# Fitting a minibinder to a YlbF family regulator

A tryptophan, the only one in the target's sequence, sits near one end of a long, mostly helical binding site. The target is a YlbF family regulator from Alicyclobacillaceae, possibly a single domain of it, and the binder is an 87-residue minibinder. All structures and binding outcomes here come from computation, not experiment.

Target sequence: MNQSELWAETDELAELIIQSPEIVAFHEAEKHLKAHPKANQMMAELRELQAQVADFQARKVPPKHFLHLLKDSESLLEELEKIPEVIAFQRAQQNVNDLLKSVTDRLAQAVLSGVADDEEDNRI

Starting binder: DDDDEDDGGNYFREFFRRQIMDILESAIERLRKKKDELSRETIIIFLFAIINFFEKISIFLGGDDDDDDEVREEFKRMRKKVISLFK

In silico complex, binder last:
């Protein structure tokens, strides 16, 4: 099988995965999260805190000088993770992650079974 | 730097993309450990197929908030990494 045919087959697989319940649930959870103004504000604050930490790390500032930013980030994340829409989004992400890992495990197994292009059928 | 929007959506999306890339890197490492059992060409062909699959999924999951060109550049770098690891 040439590279072009293999890419077409992986495109077909991707189309099937896109229609999965896990992907549908992910988009629904994201829709609800986008509609939550407080969660979005908290996520923006968390991103800003982490950008400041990254800046200190890039400047090689000793960690004790930005430890308070790390603690603030941890506290904000803990509060954020109590919001039901955030919990649902993280759970949906986990489910998509598990699906992709399962597909990847199957593809890797097929590669190991099909050593040296033995011309097995195109099941990947 | 005209960053008038967030950097590709909500805070958790960046972690999600990183998790997806971790799955892909784990698959690459698994096949790398088996390189003595498979031809170099066979490994590269299948890894490119897996990368192509993940690229399409990542573009779809990005929706309107992600720049498709940034996603494609990330996977382009991954293809270069695979070539380098198995040359």
């Amino acid at each position: 099988m040439n590279q072009s045919e293999l890419w077409a087959e992986t495109d077909e697989l991707a189309e099937l995965i896109i229609q999965s319940p896990e992907i549908v649930a992910f988009h629904e959870a994201e829709k609800h999260l986008k509609a939550h103004p407080k969660a979005n504000q908290m996520m923006a604050e968390l991103r800003e805190l982490q950008a400041q930490v990254a800046d200190f790390q890039a400047r090689k500032v000793p960690p004790k000088h930005f430890l308070h930013l790390l603690k603030d980030s941890e506290s904000l994340l803990e509060e954020l993770e109590k919001i039901p829409e955030v919990i649902a989004f993280q759970r949906a992400q986990q489910n998509v992650n598990d699906l992709l890992k399962s597909v990847t495990d199957r593809l890797a197994q097929a590669v190991l079974s099909g050593v040296a292009d033995d011309e097995e059928d195109n099941r990947i | 730097d005209d960053d008038d929007e967030d950097d590709g959506g909500n805070y958790f999306r960046e972690f999600f993309r990183r998790q997806i890339m971790d799955i892909l890197e784990s698959a690459i490492e698994r096949l790398r450990k088996k390189k003595d059992e498979l031809s170099r060409e066979t490994i590269i062909i299948f890894l490119f197929a897996i990368i192509n699959f993940f690229e399409k999924i990542s573009i779809f999951l990005g929706g309107d908030d992600d720049d498709d060109d940034e996603v494609r550049e990330e996977f382009k770098r991954m293809r270069k990494k695979v070539i380098s690891l198995f040359k």

Each variant makes one edit to the incumbent, the best binder so far, and is compared with it.

## The binder's second and third helices

The binder's Tyr11 rests against the target's Met43, Leu46 and Gln50, hydrogen bonding to the last. What is predicted for binding on changing tyrosine 11 to arginine? Decline, and a large one. No reliable pose emerges. A flexible, charged chain probably cannot replace a ring on this largely nonpolar patch, and the target's nearby Arg47 may repel it.

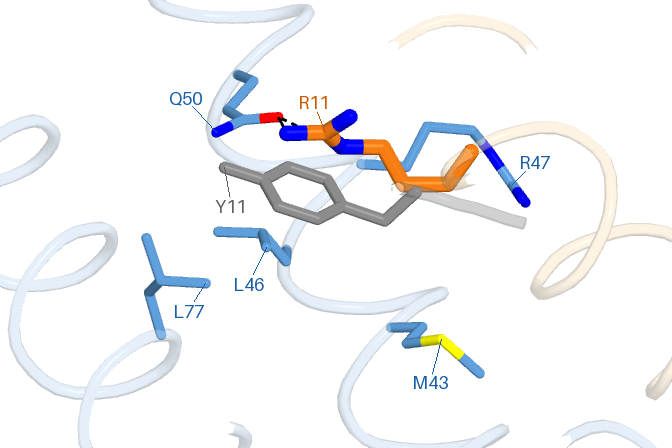
Tyrosine 11 to arginine beside the target's Met43, Leu46, Arg47 and Gln50, with the old side chain gray, the new one orange and target residues blue. Dashes in these pictures mark polar contacts in a single prediction; the text goes by what most predictions agree on, which may be fewer bonds.

In the third helix, Ile57 contacts the target's Ala14, Ile17, Ile18 and Leu100. Is isoleucine 57 to serine expected to keep, gain or lose binding? It is likely to lose a great deal. The binder's placement becomes uncertain, plausibly because a small polar residue leaves this greasy hollow unfilled.

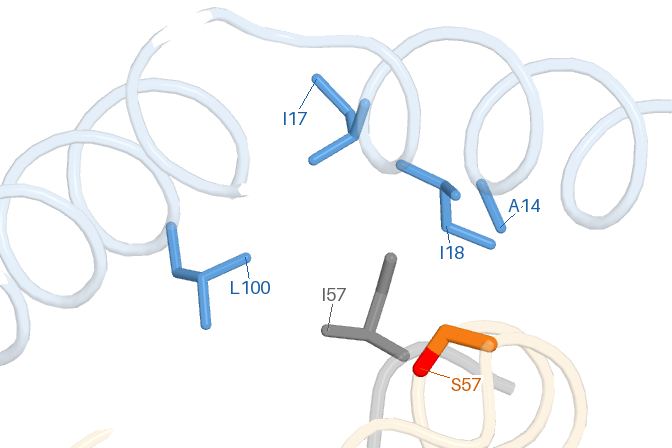
Isoleucine 57 to serine, with the variant laid onto the earlier pose, near the target's Ala14, Ile17, Ile18 and Leu100.

One turn away, Phe53 sits among the target's Leu13, Ala14, Ile17, Leu100 and Val103. What is the expected outcome of phenylalanine 53 to tryptophan? Probably diminished binding. No dependable pose is found, and the larger ring system may be too bulky for the space between the target's helices.

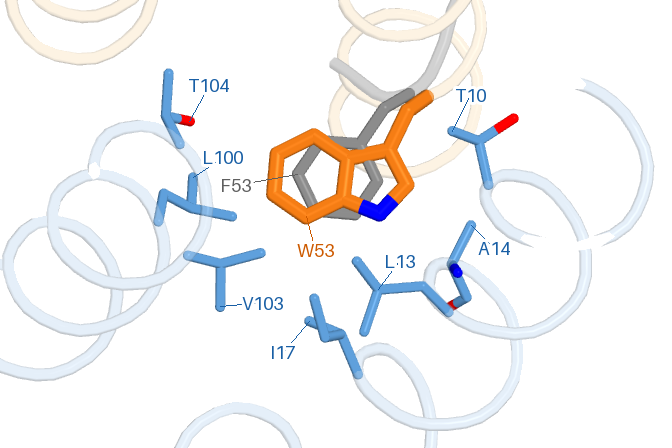
Phenylalanine 53 to tryptophan among the target's Leu13, Ala14, Ile17, Leu100 and Val103.

Phe60 lies against the target's Ile18, Ile23 and His27. What change in predicted binding follows from phenylalanine 60 to tyrosine? Essentially none. Tyrosine keeps the same partners, suggesting room for its hydroxyl. Elsewhere, the binder's Asp65 loses both a salt bridge to the target's Lys34 and an unfavorable approach to its Glu30.

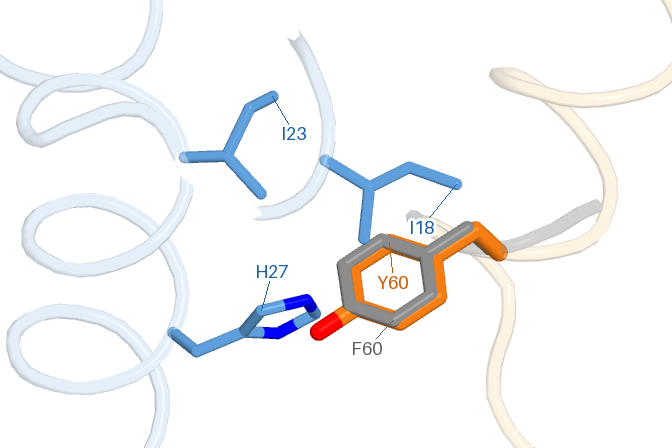
Phenylalanine 60 to tyrosine beside the target's Ile18, Ile23 and His27.

Glu37, in the second helix, only grazes the target's Val115. Should glutamate 37 to aspartate keep, gain or lose binding? It is predicted to keep it. The shorter acid has no stable partner, but there was little to give up. The binder's Tyr11 also picks up the target's Arg47.

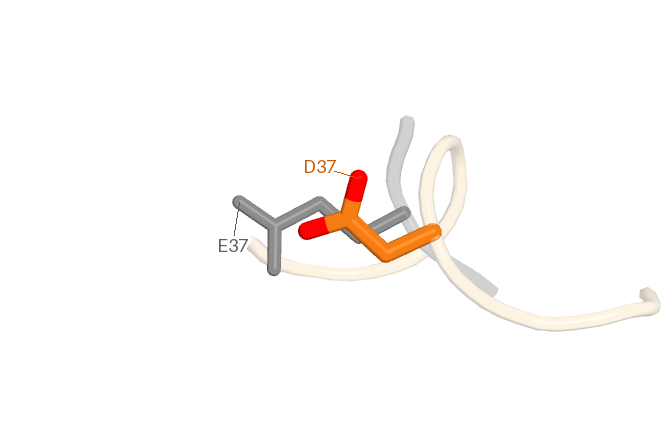
Glutamate 37 to aspartate, with no target residue close enough to draw.

The incumbent is still the starting design, with Phe53 touching the target's Leu13, Ala14, Ile17, Leu100 and Val103. What is expected of phenylalanine 53 to leucine? Probably improved binding, and this variant becomes the incumbent. Leucine retains Leu13, Ala14 and Ile17 while releasing the others. The binder's Tyr11 gains the target's Arg47, and its Asp65 loses both charge interactions. Together with tryptophan's result, this suggests a tight pocket where a smaller hydrophobe lets the helices settle.

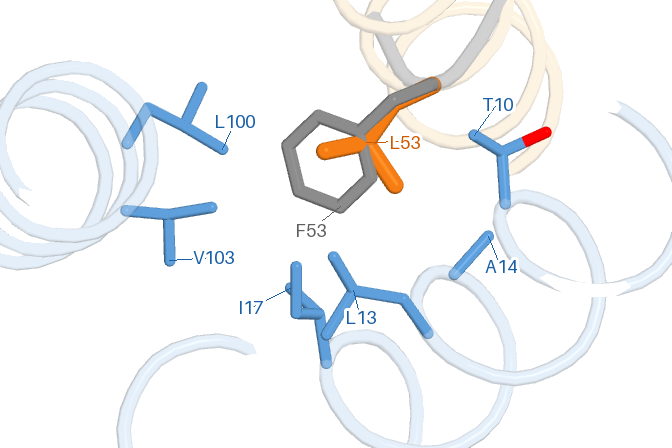
Phenylalanine 53 to leucine among the target's Leu13, Ala14, Ile17, Leu100 and Val103.

## The start of the third helix

In the new incumbent, Phe46 touches the target's Leu107 and Val111. What is forecast for binding with phenylalanine 46 to isoleucine? Decline. Isoleucine holds only Val111, and the binder's Leu31 loses the target's Leu112. The shorter, branched side chain probably cannot span this surface as a ring does.

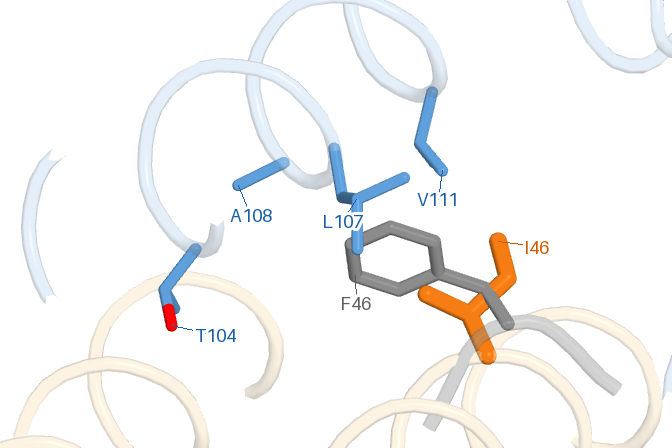
Phenylalanine 46 to isoleucine near the target's Leu107, Ala108 and Val111.

Phe48 has no consistent target contact in this incumbent. Would phenylalanine 48 to tyrosine be expected to keep, gain or lose binding? Likely to keep it. Tyrosine meets the target's Trp7, while the binder's Ile23 and Ile45 reach the target's Thr104 and Gln3, respectively. These additions may be too peripheral to matter, and the edit is not retained.

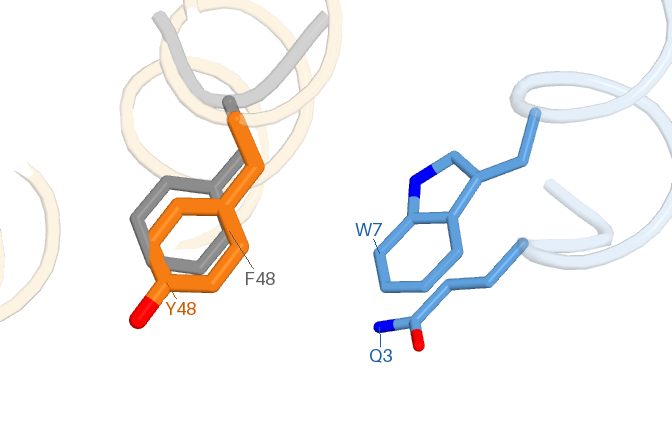
Phenylalanine 48 to tyrosine near the target's Gln3 and Trp7.

## Around the target's Phe89 and Gln93

The binder's Arg13 leans on the target's Phe26 and forms a salt bridge with its Glu30. What is the expected outcome of arginine 13 to asparagine? Probably improved binding, so the edit joins Leu53 in the incumbent. Asparagine trades those contacts for a hydrogen bond to the target's Gln93. The binder's Asp6 gains a salt bridge to the target's Arg47, and its Ile23 reaches the target's Thr104. A compact amide may fit here more easily than a long, charged chain.

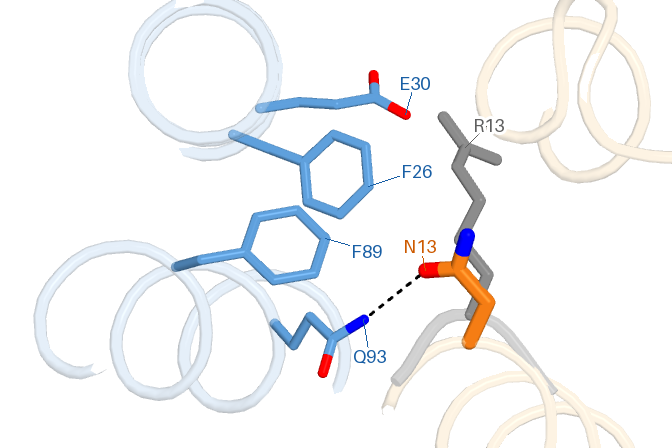
Arginine 13 to asparagine near the target's Phe26, Glu30 and Gln93.

Next door, Phe12 nestles among the target's Met43, Leu77, Leu80, Val86, Phe89 and Gln90. What does phenylalanine 12 to histidine do to predicted binding? It brings a steep decline. No convincing pose remains. Histidine is aromatic but smaller and more polar, and burying its nitrogens in this oily pocket is probably costly.

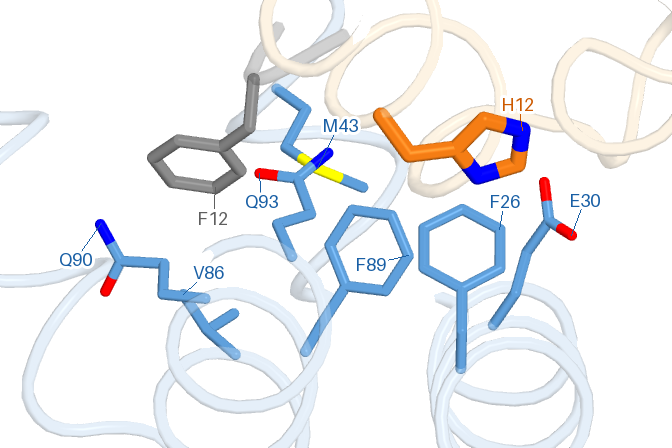
Phenylalanine 12 to histidine, with the variant laid onto the earlier pose, near the target's Met43, Val86, Phe89 and Gln90.

Asn10, in the loop before the second helix, contacts the target's Met43 and Phe89. Is asparagine 10 to glycine expected to keep, gain or lose binding? Likely to lose it heavily. Glycine merely brushes the target's Arg47, the binder's Tyr11 loses Met43, and the Asp6 salt bridge disappears. Beyond its own packing, asparagine may cap the helix and steady the rings that follow.

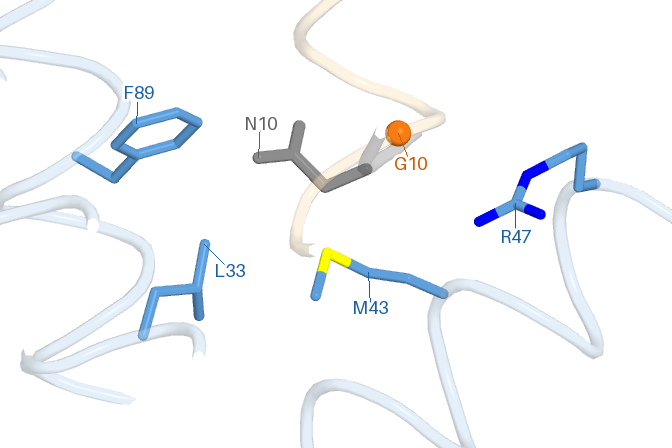
Asparagine 10 to glycine near the target's Met43, Arg47 and Phe89.

## Along the target's Leu107 to Leu112

The binder's Phe46 now covers the target's Leu107, Ala108 and Val111. What is expected of phenylalanine 46 to tyrosine? Probably unchanged binding. Tyrosine preserves that packing and hydrogen bonds to the backbone of Ala108. The binder's Lys56 gains a salt bridge to the target's Glu15, while Asp6 loses its own. Given isoleucine's result, the ring seems to matter more than the hydroxyl. Phenylalanine stays.

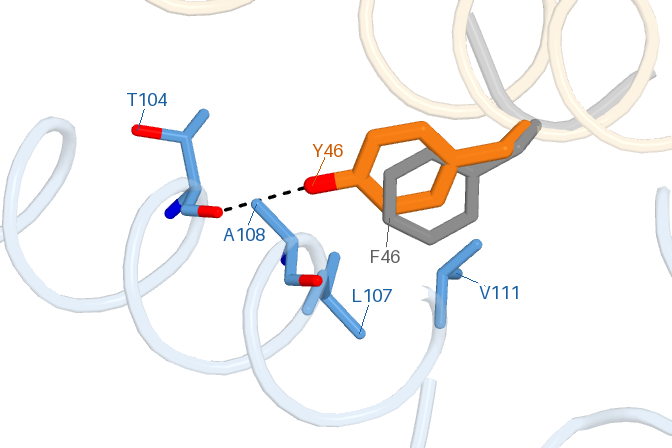
Phenylalanine 46 to tyrosine beside the target's Leu107, Ala108 and Val111.

In the second helix, Leu31 touches the target's Leu112. What is the predicted effect on binding of leucine 31 to methionine? Improvement, and the edit is carried forward. Methionine keeps Leu112, which the binder's Leu38 now also meets, and the binder's Ile50 reaches the target's Leu107. Lost are the Asp6 salt bridge and the contacts of the binder's Asn10 with Phe89 and Ile57 with Leu100. The flexible side chain may let this end pack more closely, though the mixed changes leave the cause uncertain.

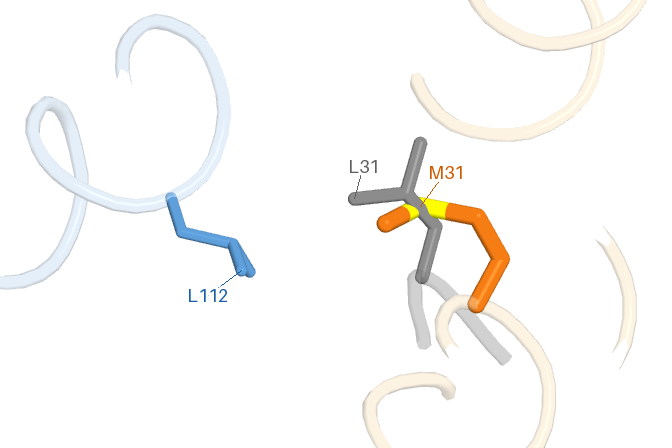
Leucine 31 to methionine beside the target's Leu112.

## The binder's N-terminal stretch and the target's Trp7

Asp7, in the binder's first helix, makes only glancing contact with the target's Lys34. Should aspartate 7 to arginine keep, gain or lose binding? It is expected to keep it. Arginine finds no lasting partner, so the charge here probably matters little. Far away, the binder's Phe48 loses contact with the target's Trp7.

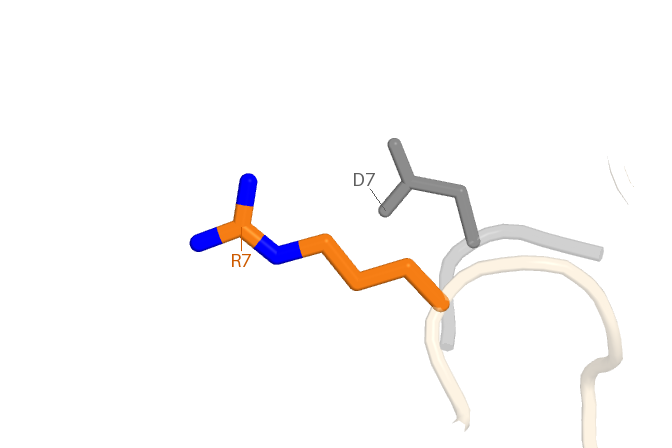
Aspartate 7 to arginine, with no target residue near enough to show.

The binder's Gly8 has no persistent contact with the target. What is the expected outcome of glycine 8 to asparagine? Probably unchanged binding. Asparagine also stays clear, presumably in solvent, although the binder's distant Ile45 picks up the target's Gln3.

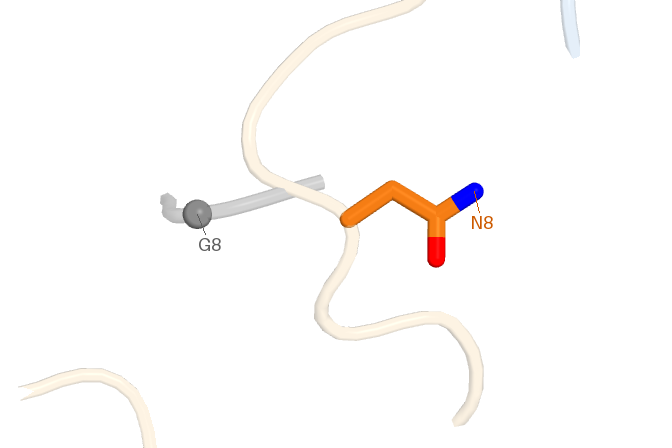
Glycine 8 to asparagine, with the old binder laid onto the new pose and no target residue close enough to draw.

In the third helix, Asn52 rests on the target's Trp7. What change in binding is predicted for asparagine 52 to arginine? None to speak of. Arginine keeps Trp7, adds the target's Thr10 and forms a salt bridge with its Asp11, while the binder's Asp65 pairs with the target's Lys34 again. Exposed salt bridges compete with water, which may explain why asparagine is not displaced.

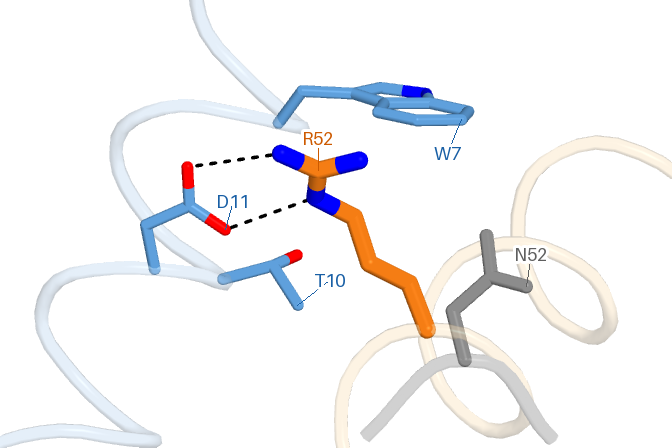
Asparagine 52 to arginine near the target's Trp7, Thr10 and Asp11.

The binder's Ala49 just skims the target's Leu6 and Thr10. Is alanine 49 to glycine expected to keep, gain or lose binding? Likely to keep it. Glycine skims the same residues, and the binder's Ile45 meets the target's Met1. The methyl group apparently contributes little, and alanine remains.

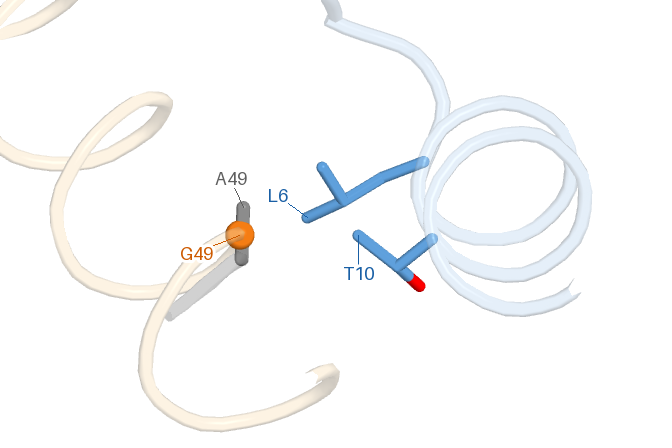
Alanine 49 to glycine near the target's Leu6 and Thr10.

The binder's Gly9, in a loop, hydrogen bonds through its backbone to the target's Arg47. What is expected of glycine 9 to aspartate? Probably unchanged binding. The backbone bond persists and no salt bridge forms, suggesting that the main chain does the work. Glycine stays.

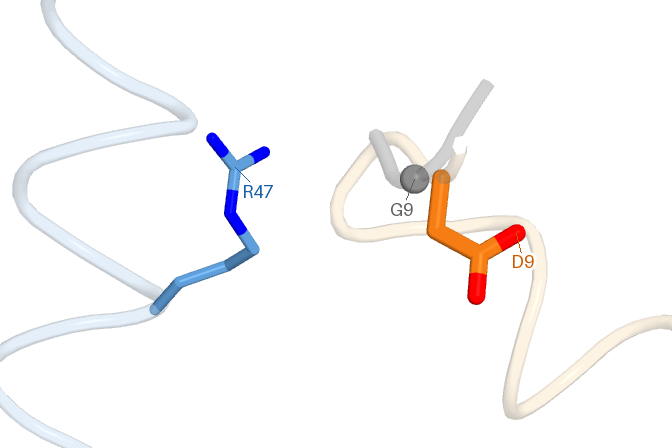
Glycine 9 to aspartate beside the target's Arg47.

## The whole interface

The best design carries phenylalanine 53 to leucine, arginine 13 to asparagine and leucine 31 to methionine. It is predicted to bind far better than the starting design, and its interface is modelled with confidence.

Final binder: DDDDEDDGGNYFNEFFRRQIMDILESAIERMRKKKDELSRETIIIFLFAIINLFEKISIFLGGDDDDDDEVREEFKRMRKKVISLFK

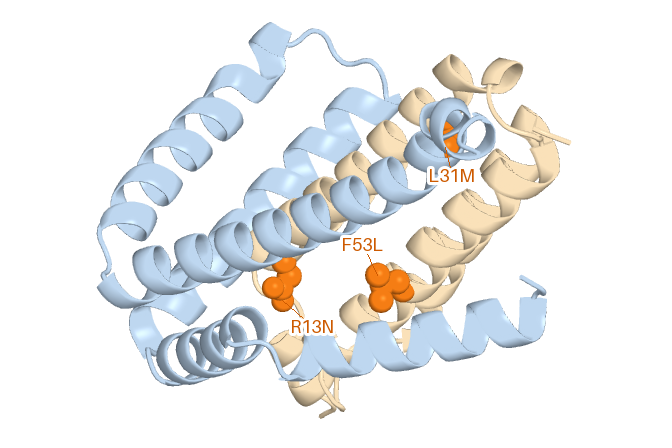
The final complex, with the target pale blue, the binder pale orange and the side chains that differ from the start as orange spheres.

The predictions favor hydrophobic side chains sized to their pockets. Near the target's Met43, they prefer tyrosine at binder position 11 and phenylalanine at 12, preceded by Asn10. Along the target's Leu13 to Ile18, they prefer isoleucine at 57 and leucine over a larger ring at 53. Phenylalanine or tyrosine serves at 46 and 60. Asparagine at 13 suits the target's Gln93, and methionine at 31 suits its Leu112.

They disfavor polar or charged replacements at binder positions 11, 12 and 57, glycine at 10, tryptophan at 53 and isoleucine at 46. Positions 7, 8, 9, 37, 48, 49 and 52 tolerate the edits tried, but extra contacts around the target's Trp7 bring no predicted gain.